User: The target is DNA-(apurinic or apyrimidinic site) lyase.

Target sequence: MPEGHSVHRLAKQFTSVFTGARLAVSSPQGRFAAGAEQLDGATLVSALAHGKQMFLRFDNDRVLRIHLGLYGAWSFGGDATFRGASSIGAPRRVGESEQPSDGGPAAYAGPPDPVGAVRVRLVSDHGWADLRGPTACEVITAAEEKVARAKLGPDPLRPRPDGSAFVTKVMSSITPVGIQLMNQAVIAGIGNIYRAEVLFLQGINPWRPGKQLREDEALGIWADTVRLMRDGVREGRIITTTVEARNGRPKRSAPTYVYKRTGEPCRRCGTAILSAEMAARTVYWCPSCQAD

Starting minibinder: GKMTEKEARKAAKKAVKEFDKNNPDEYIIYSVKDMADMLEAAMAGEDKKTTKKAVKALYDMQGGGKGEDIEVEEDDDDLVDALVHFALNP

Computed backbone of the complex, before any changes:
Amino acid sequence: MPEGHSVHRLAKQFTSVFTGARLAVSSPQGRFAAGAEQLDGATLVSALAHGKQMFLRFDNDRVLRIHLGLYGAWSFGGDATFRGASSIGAPRRVGESEQPSDGGPAAYAGPPDPVGAVRVRLVSDHGWADLRGPTACEVITAAEEKVARAKLGPDPLRPRPDGSAFVTKVMSSITPVGIQLMNQAVIAGIGNIYRAEVLFLQGINPWRPGKQLREDEALGIWADTVRLMRDGVREGRIITTTVEARNGRPKRSAPTYVYKRTGEPCRRCGTAILSAEMAARTVYWCPSCQAD
Amino acid sequence: GKMTEKEARKAAKKAVKEFDKNNPDEYIIYSVKDMADMLEAAMAGEDKKTTKKAVKALYDMQGGGKGEDIEVEEDDDDLVDALVHFALNP
């Protein structure tokens, strides 16, 4: 499942490529035909990410709500003015970056024939976007968007991110912090990889009850989450290790401190990394660095 | 297919573990072909027609082609859930 850094990259790309454009909207697979009809011919006003969900707002007061889920992805293309990644989401092209490409062919003749099970296709004068495999793809009202977003916790990647609601909520519960960080109502957009890495960097045991967190510890979790997820947006992938912690190894071979490193020596102290099942997910930690 | 969810999950976990053992570099970044190979391994007990149908459904959802130039950044537990989905819903 794409974590929030990927969803924010999607929203940035929609903003760059499609905001202000009138869109032809269709459902090549047919499952979204009624929804596509509601959007067809409307102008995209804005794109917003909140956690793992994206909201595309149109000038007819309709909102396209997308949740990619486990295997959802967007593909993009366009004429010579197109600047962006060719795919974002669960699948993406190898070696892609957030850096704009030089654009598509000068002799652009519109979008190619749809490939695969395309739920929704968006087409402007200059480009196209195809969605496959979403968990949610629906047209909602602005009022319904407000309700949906109110169920989500604060998103670390919002402009001027404010962790105060997260700090209050996480410290109010006896639920282990490792469980709380996976709850999108507590903090939006973090997944299993960022959970493991942030708790390691803060030296906090995943089973620590939230009520036993000090305020400075909860603030530290928030601050490191903001920093790491911003790095993930910039890099286009999750890399949490510093140059120093990699000890001369490339980012590709040493991207994480603890995630998927069971039995490996901790990059900070050399203690073997542990893993266990926590609420149906595998959690990874250093028992020495993250004591108690 | 004939697989139960429990059988598919066990087989998918095994396939992911074996793949990661044999391919340690960028083990949080998978190609769609890597996912297809893991799905085939998880479905080794199924007939070839069912397996081919599931692999086609995976490619249809992930980009419509067998491109090694498409990669997936995926938590292993989420990868297992995705493989189980395709194994049970070819």

All structures and binding effects discussed here are computed, not measured.

The first step is Q62M, in the binder's third helix. Gln62 hydrogen-bonds to the backbone of target Tyr71 and rests against Pro91. What happens?

Model: The mutation is predicted to strengthen binding and becomes the current lead. Met62 gives up the hydrogen bond but lies against both Tyr71 and Pro91 of the target, whose rings probably suit a flexible, nonpolar side chain.

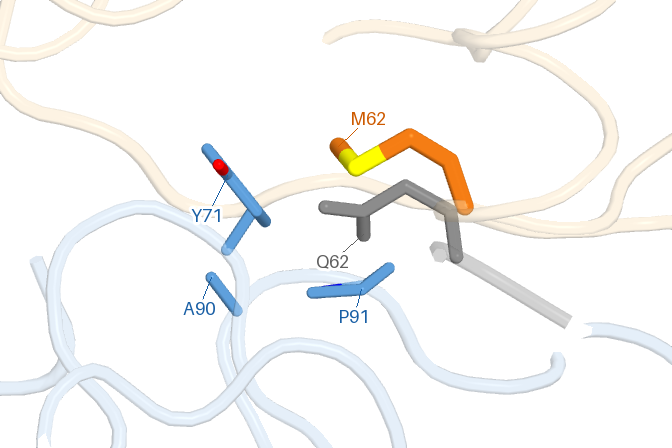
Q62M beside target Tyr71 and Pro91, with the old side chain gray, the new one orange and target residues blue. Only one of the repeated predictions is pictured each time, with dashes for its possible hydrogen bonds; only those that persist from model to model count as bonds in the text.

User: What about D77V, in helix 4? Asp77 forms a salt bridge with target Arg281 and hydrogen-bonds to Thr282.

Model: It is predicted to be severely damaging, so the lead stands. The variant cannot be placed reliably on the target. Valine has neither a charge nor side-chain hydrogen bonding, which may explain the loss.

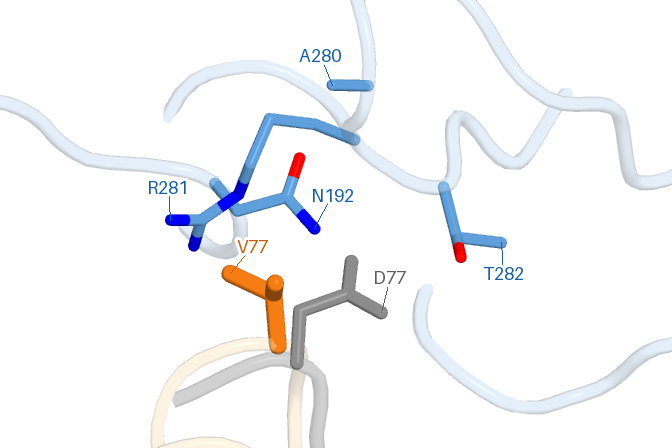
D77V overlaid on the earlier design's pose, near target Arg281 and Thr282.

User: And M61F? Met61, in helix 3, touches target Tyr71 and Gly133.

Model: This variant is expected to be a weaker binder and is dropped. Phe61 touches the same residues, so its contacts offer no clear explanation. Elsewhere, binder Tyr27 loses a hydrogen bond to target Glu264.

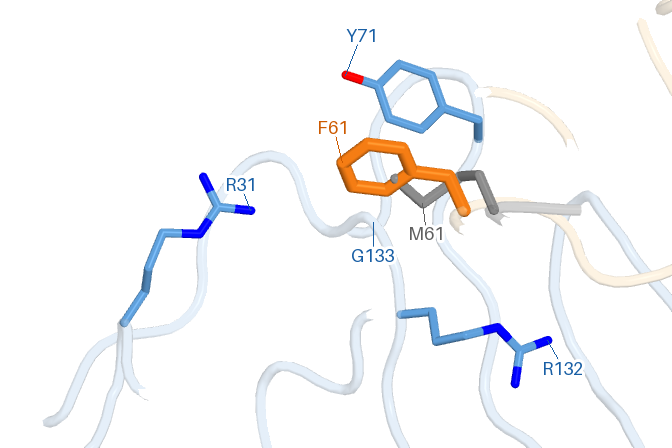
M61F near target Tyr71 and Gly133.

User: The next step combines D69S, I70K, E73K and F86Y. Loop residues Asp69 and Ile70 lie along target Pro91 to Val94. Glu73, in strand 2, hydrogen-bonds to target His5, Ala90 and Ile238, pairs with Arg92 and touches Arg237. Phe86, in helix 4, meets target Tyr71.

Model: Together they are predicted to be highly deleterious, and none is kept. No dependable binding mode emerges. The new lysines might be repelled by the target's arginines, but no single mutation can be blamed.

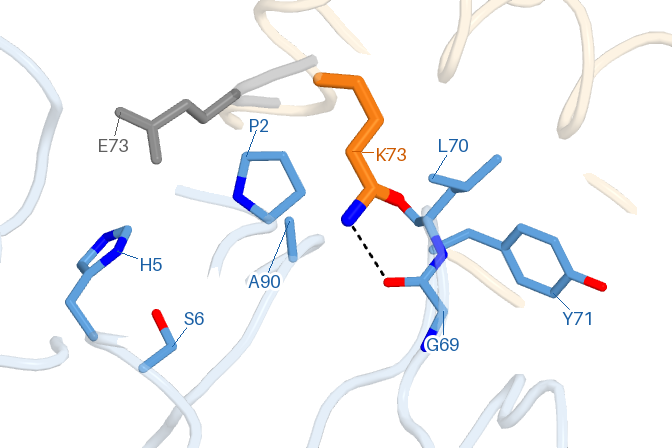
E73K with target His5, Ser6 and Ala90.

User: What does I70P do? Ile70 sits against target Pro91, Arg92 and Arg93.

Model: It is predicted to be neutral, leaving the lead unchanged. Pro70 still meets target Pro91 and Arg92, while binder Asp69 loses its backbone hydrogen bond to target Val94. A stiffer loop may offset the lost contacts.

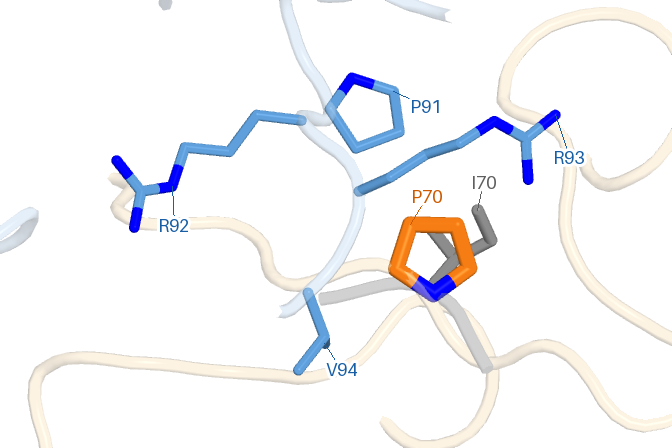
I70P alongside target Pro91 to Val94.

User: How about D77E, replacing the aspartate that engages target Arg281 and Thr282?

Model: That is expected to hurt badly and is discarded. Glu77 keeps the hydrogen bonds to target Thr282 but loses Arg281, and binder Glu73 and Asp75 also shed contacts. Charge alone seems insufficient, with the longer side chain probably fitting poorly.

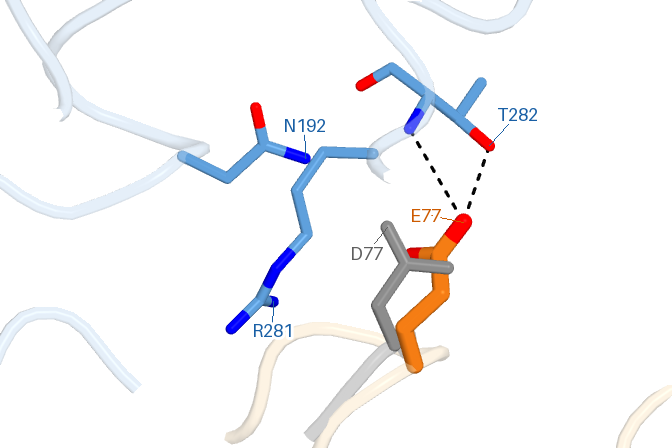
D77E near target Asn192, Arg281 and Thr282.

User: And D77S, at that same site beside target Arg281 and Thr282?

Model: Serine is predicted to weaken binding greatly, so Asp77 stays. The variant's placement is uncertain. Taken with valine and glutamate, this suggests that the site needs both aspartate's charge and its short reach.

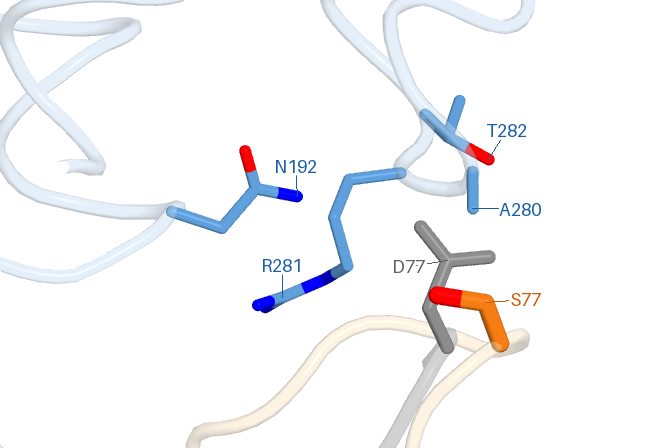
D77S near target Arg281 and Thr282.

User: Next is E74I. Glu74, in the loop after strand 2, hydrogen-bonds to the backbone of target Met1.

Model: This mutation is predicted to be beneficial and joins Q62M in the current lead. Ile74 only grazes target Met1, Leu70 and Tyr259, so the benefit may be indirect. Binder Asp60 gains a backbone hydrogen bond to target Ala117, and binder Val72 and Ala82 reach target Ala90 and Tyr71 respectively, though some other contacts disappear.

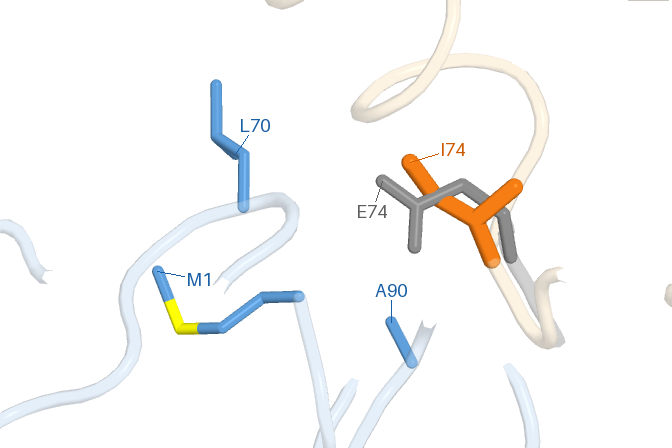
E74I near target Met1, Leu70 and Ala90.

User: What about E26S? This loop glutamate just brushes target Arg252 and Lys260.

Model: The swap is predicted to be tolerated, with no real gain, and the lead stays as it is. Ser26 remains at the fringe of target Lys260, suggesting that the glutamate contributes little.

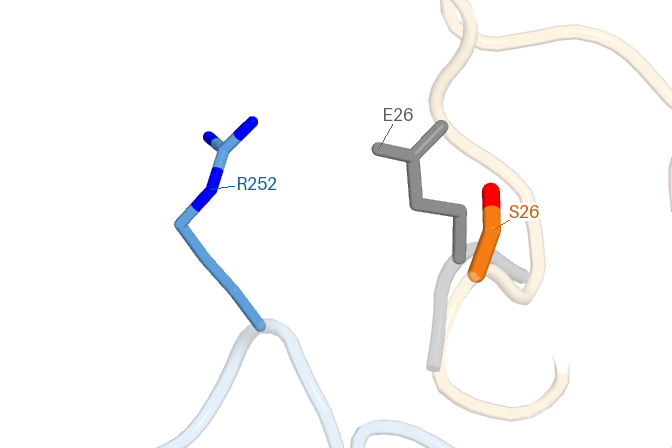
E26S near target Arg252.

User: Now E26S, I28T, M61E and I70P come together. Glu26 skims target Arg252 and Lys260, and its loop neighbor Ile28 contacts target Ile193 and Tyr259. Met61 now touches target Tyr71 and Ala117, and Ile70 lines target Pro91 to Arg93.

Model: The combination is expected to be a stronger binder, and all four enter the current lead. The backbone of Ser26 hydrogen-bonds to target Lys260, and binder Tyr27 gains contact with target Arg261. Thr28 keeps isoleucine's partners, Glu61 retains target Tyr71, and Pro70 retains target Pro91 and Arg92. E26S and I70P each look neutral alone, so the gain may come from the other mutations or from their interplay.

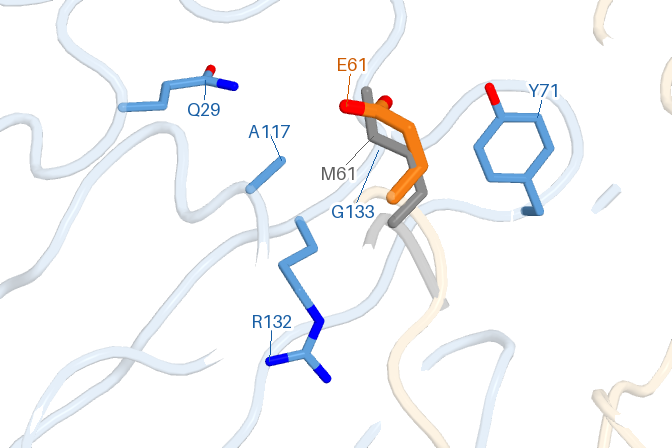
M61E among target Tyr71, Ala117 and Arg132.

User: What of G63E, V72I, D77E and A82M? Loop residue Gly63 scarcely reaches target Arg132, and Val72, in strand 2, meets target Ala90 and Pro91. In helix 4, Asp77 engages target Arg281 and Thr282, while Ala82 sits against target Leu70 and Tyr71.

Model: This set is predicted to be very damaging and is not adopted. Glu63 makes only glancing contacts, Ile72 loses target Ala90, and Met82 loses target Leu70. D77E is a plausible culprit given its effect alone, although Glu77 keeps its partners here and the other enlargements could contribute.

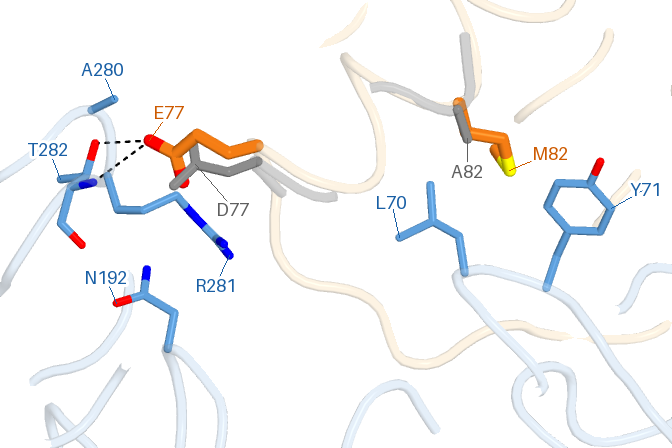
D77E and A82M with target Leu70, Tyr71, Arg281 and Thr282.

User: Another step brings Y27W, D78A, A82F and F86S. Tyr27 lies against target Ser253, Pro255, Lys260 and Arg261. Asp78, in helix 4, forms a salt bridge with target Arg281, hydrogen-bonds to Met1 and touches Leu70. Ala82 meets target Leu70 and Tyr71, and Phe86 shares that tyrosine.

Model: These are expected to hurt considerably, so the lead holds. Trp27 keeps tyrosine's contacts and adds a hydrogen bond to target Ser253. Ala78 loses the salt bridge and hydrogen bond, Phe82 retains only target Tyr71, and Ser86 has no lasting contact. Disruption along helix 4 is a likely cause, though the mutations are not separated.

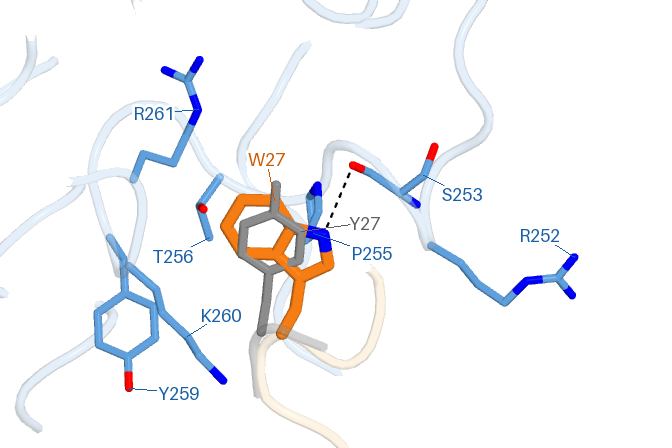
Y27W beside target Ser253, Pro255, Lys260 and Arg261.

User: How does M62F fare? Met62 nestles against target Tyr71 and Pro91.

Model: Phenylalanine is predicted to weaken binding, so methionine remains. Phe62 has the same partners, but binder Asp60 loses its hydrogen bond to target Ala117, and binder Ala82 loses target Tyr71. The rigid ring may nudge its surroundings out of position.

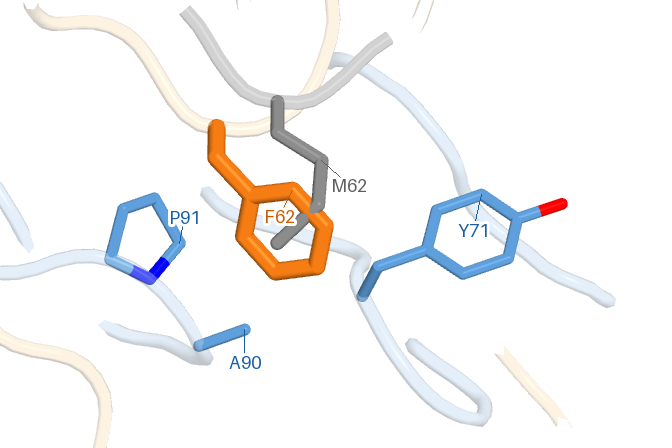
M62F beside target Tyr71 and Pro91.

User: And E68V? Glu68, in a loop, forms a salt bridge with target Arg93.

Model: The change is predicted to be neutral and is not carried forward. Val68 has no persistent contact with the target, which suggests that this salt bridge is dispensable.

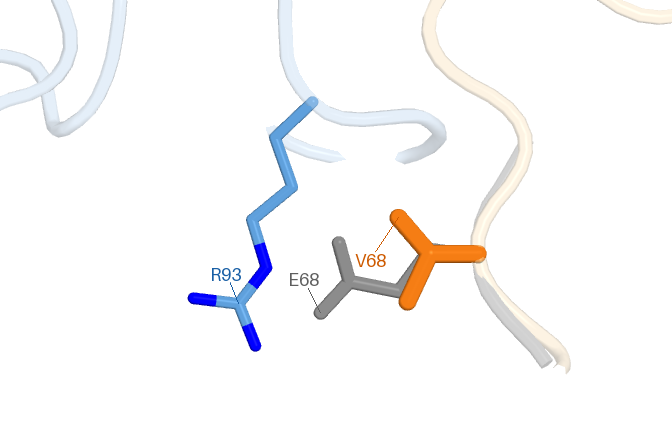
E68V near target Arg93.

User: What about E73R? Glu73 hydrogen-bonds to target His5 and the Ile238 backbone, and leans against Arg237.

Model: Reversing the charge is predicted to be deleterious, and Glu73 is retained. Arg73 finds a salt bridge with target Glu98 and a backbone hydrogen bond with Ala90. However, it loses the original hydrogen bonds and brings positive charge close to target Arg92 and Arg237, which probably outweighs those gains.

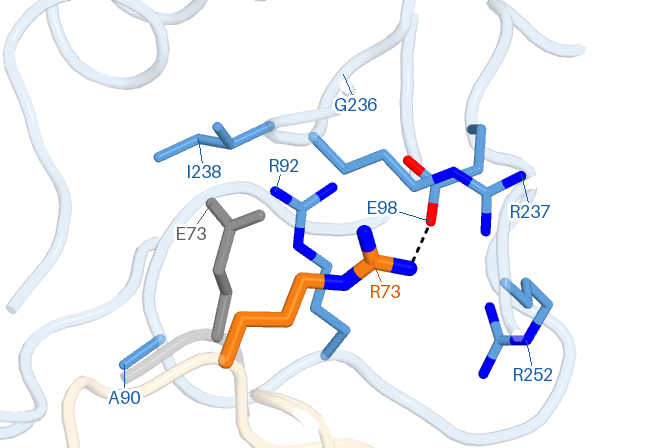
E73R among target Arg92, Glu98, Arg237 and Ile238.

User: Which design comes out best overall?

Model: The current lead, carrying E26S, I28T, M61E, Q62M, I70P and E74I, is expected to be a much stronger binder than the starting design, and its interface is modelled with confidence.

Final sequence: GKMTEKEARKAAKKAVKEFDKNNPDSYTIYSVKDMADMLEAAMAGEDKKTTKKAVKALYDEMGGGKGEDPEVEIDDDDLVDALVHFALNP

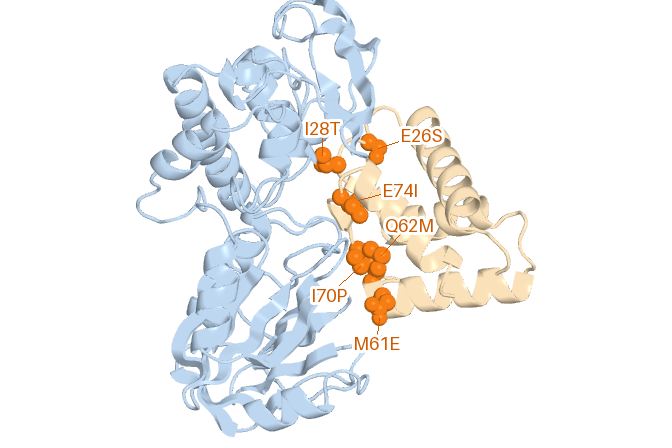
The final complex, with the target pale blue, the binder pale orange and side chains that differ from the start as orange spheres.

User: What does this target want from a binder?

Model: The predictions favor an acidic stretch at binder Asp75 to Asp78, facing target Asn192, Tyr259, Lys260, Arg281 and Thr282. The evidence is clearest for aspartate at 77, which even glutamate cannot replace. Binder position 73 favors glutamate over arginine, beside target His5 and Arg237.

Around target Leu70, Tyr71 and Pro91, they favor nonpolar contacts, particularly flexible methionine at binder position 62. Binder Val72, Ala82 and Phe86 also cover this patch, and binder residues 26 to 28 meet target Tyr259 to Arg261, though their individual contributions are less certain. Binder position 74 favors isoleucine over glutamate, while 26, 68 and 70 tolerate the substitutions tried.

The predictions argue against replacing binder Asp77, placing phenylalanine at 61 or 62, or adding positive charge beside the target's arginines.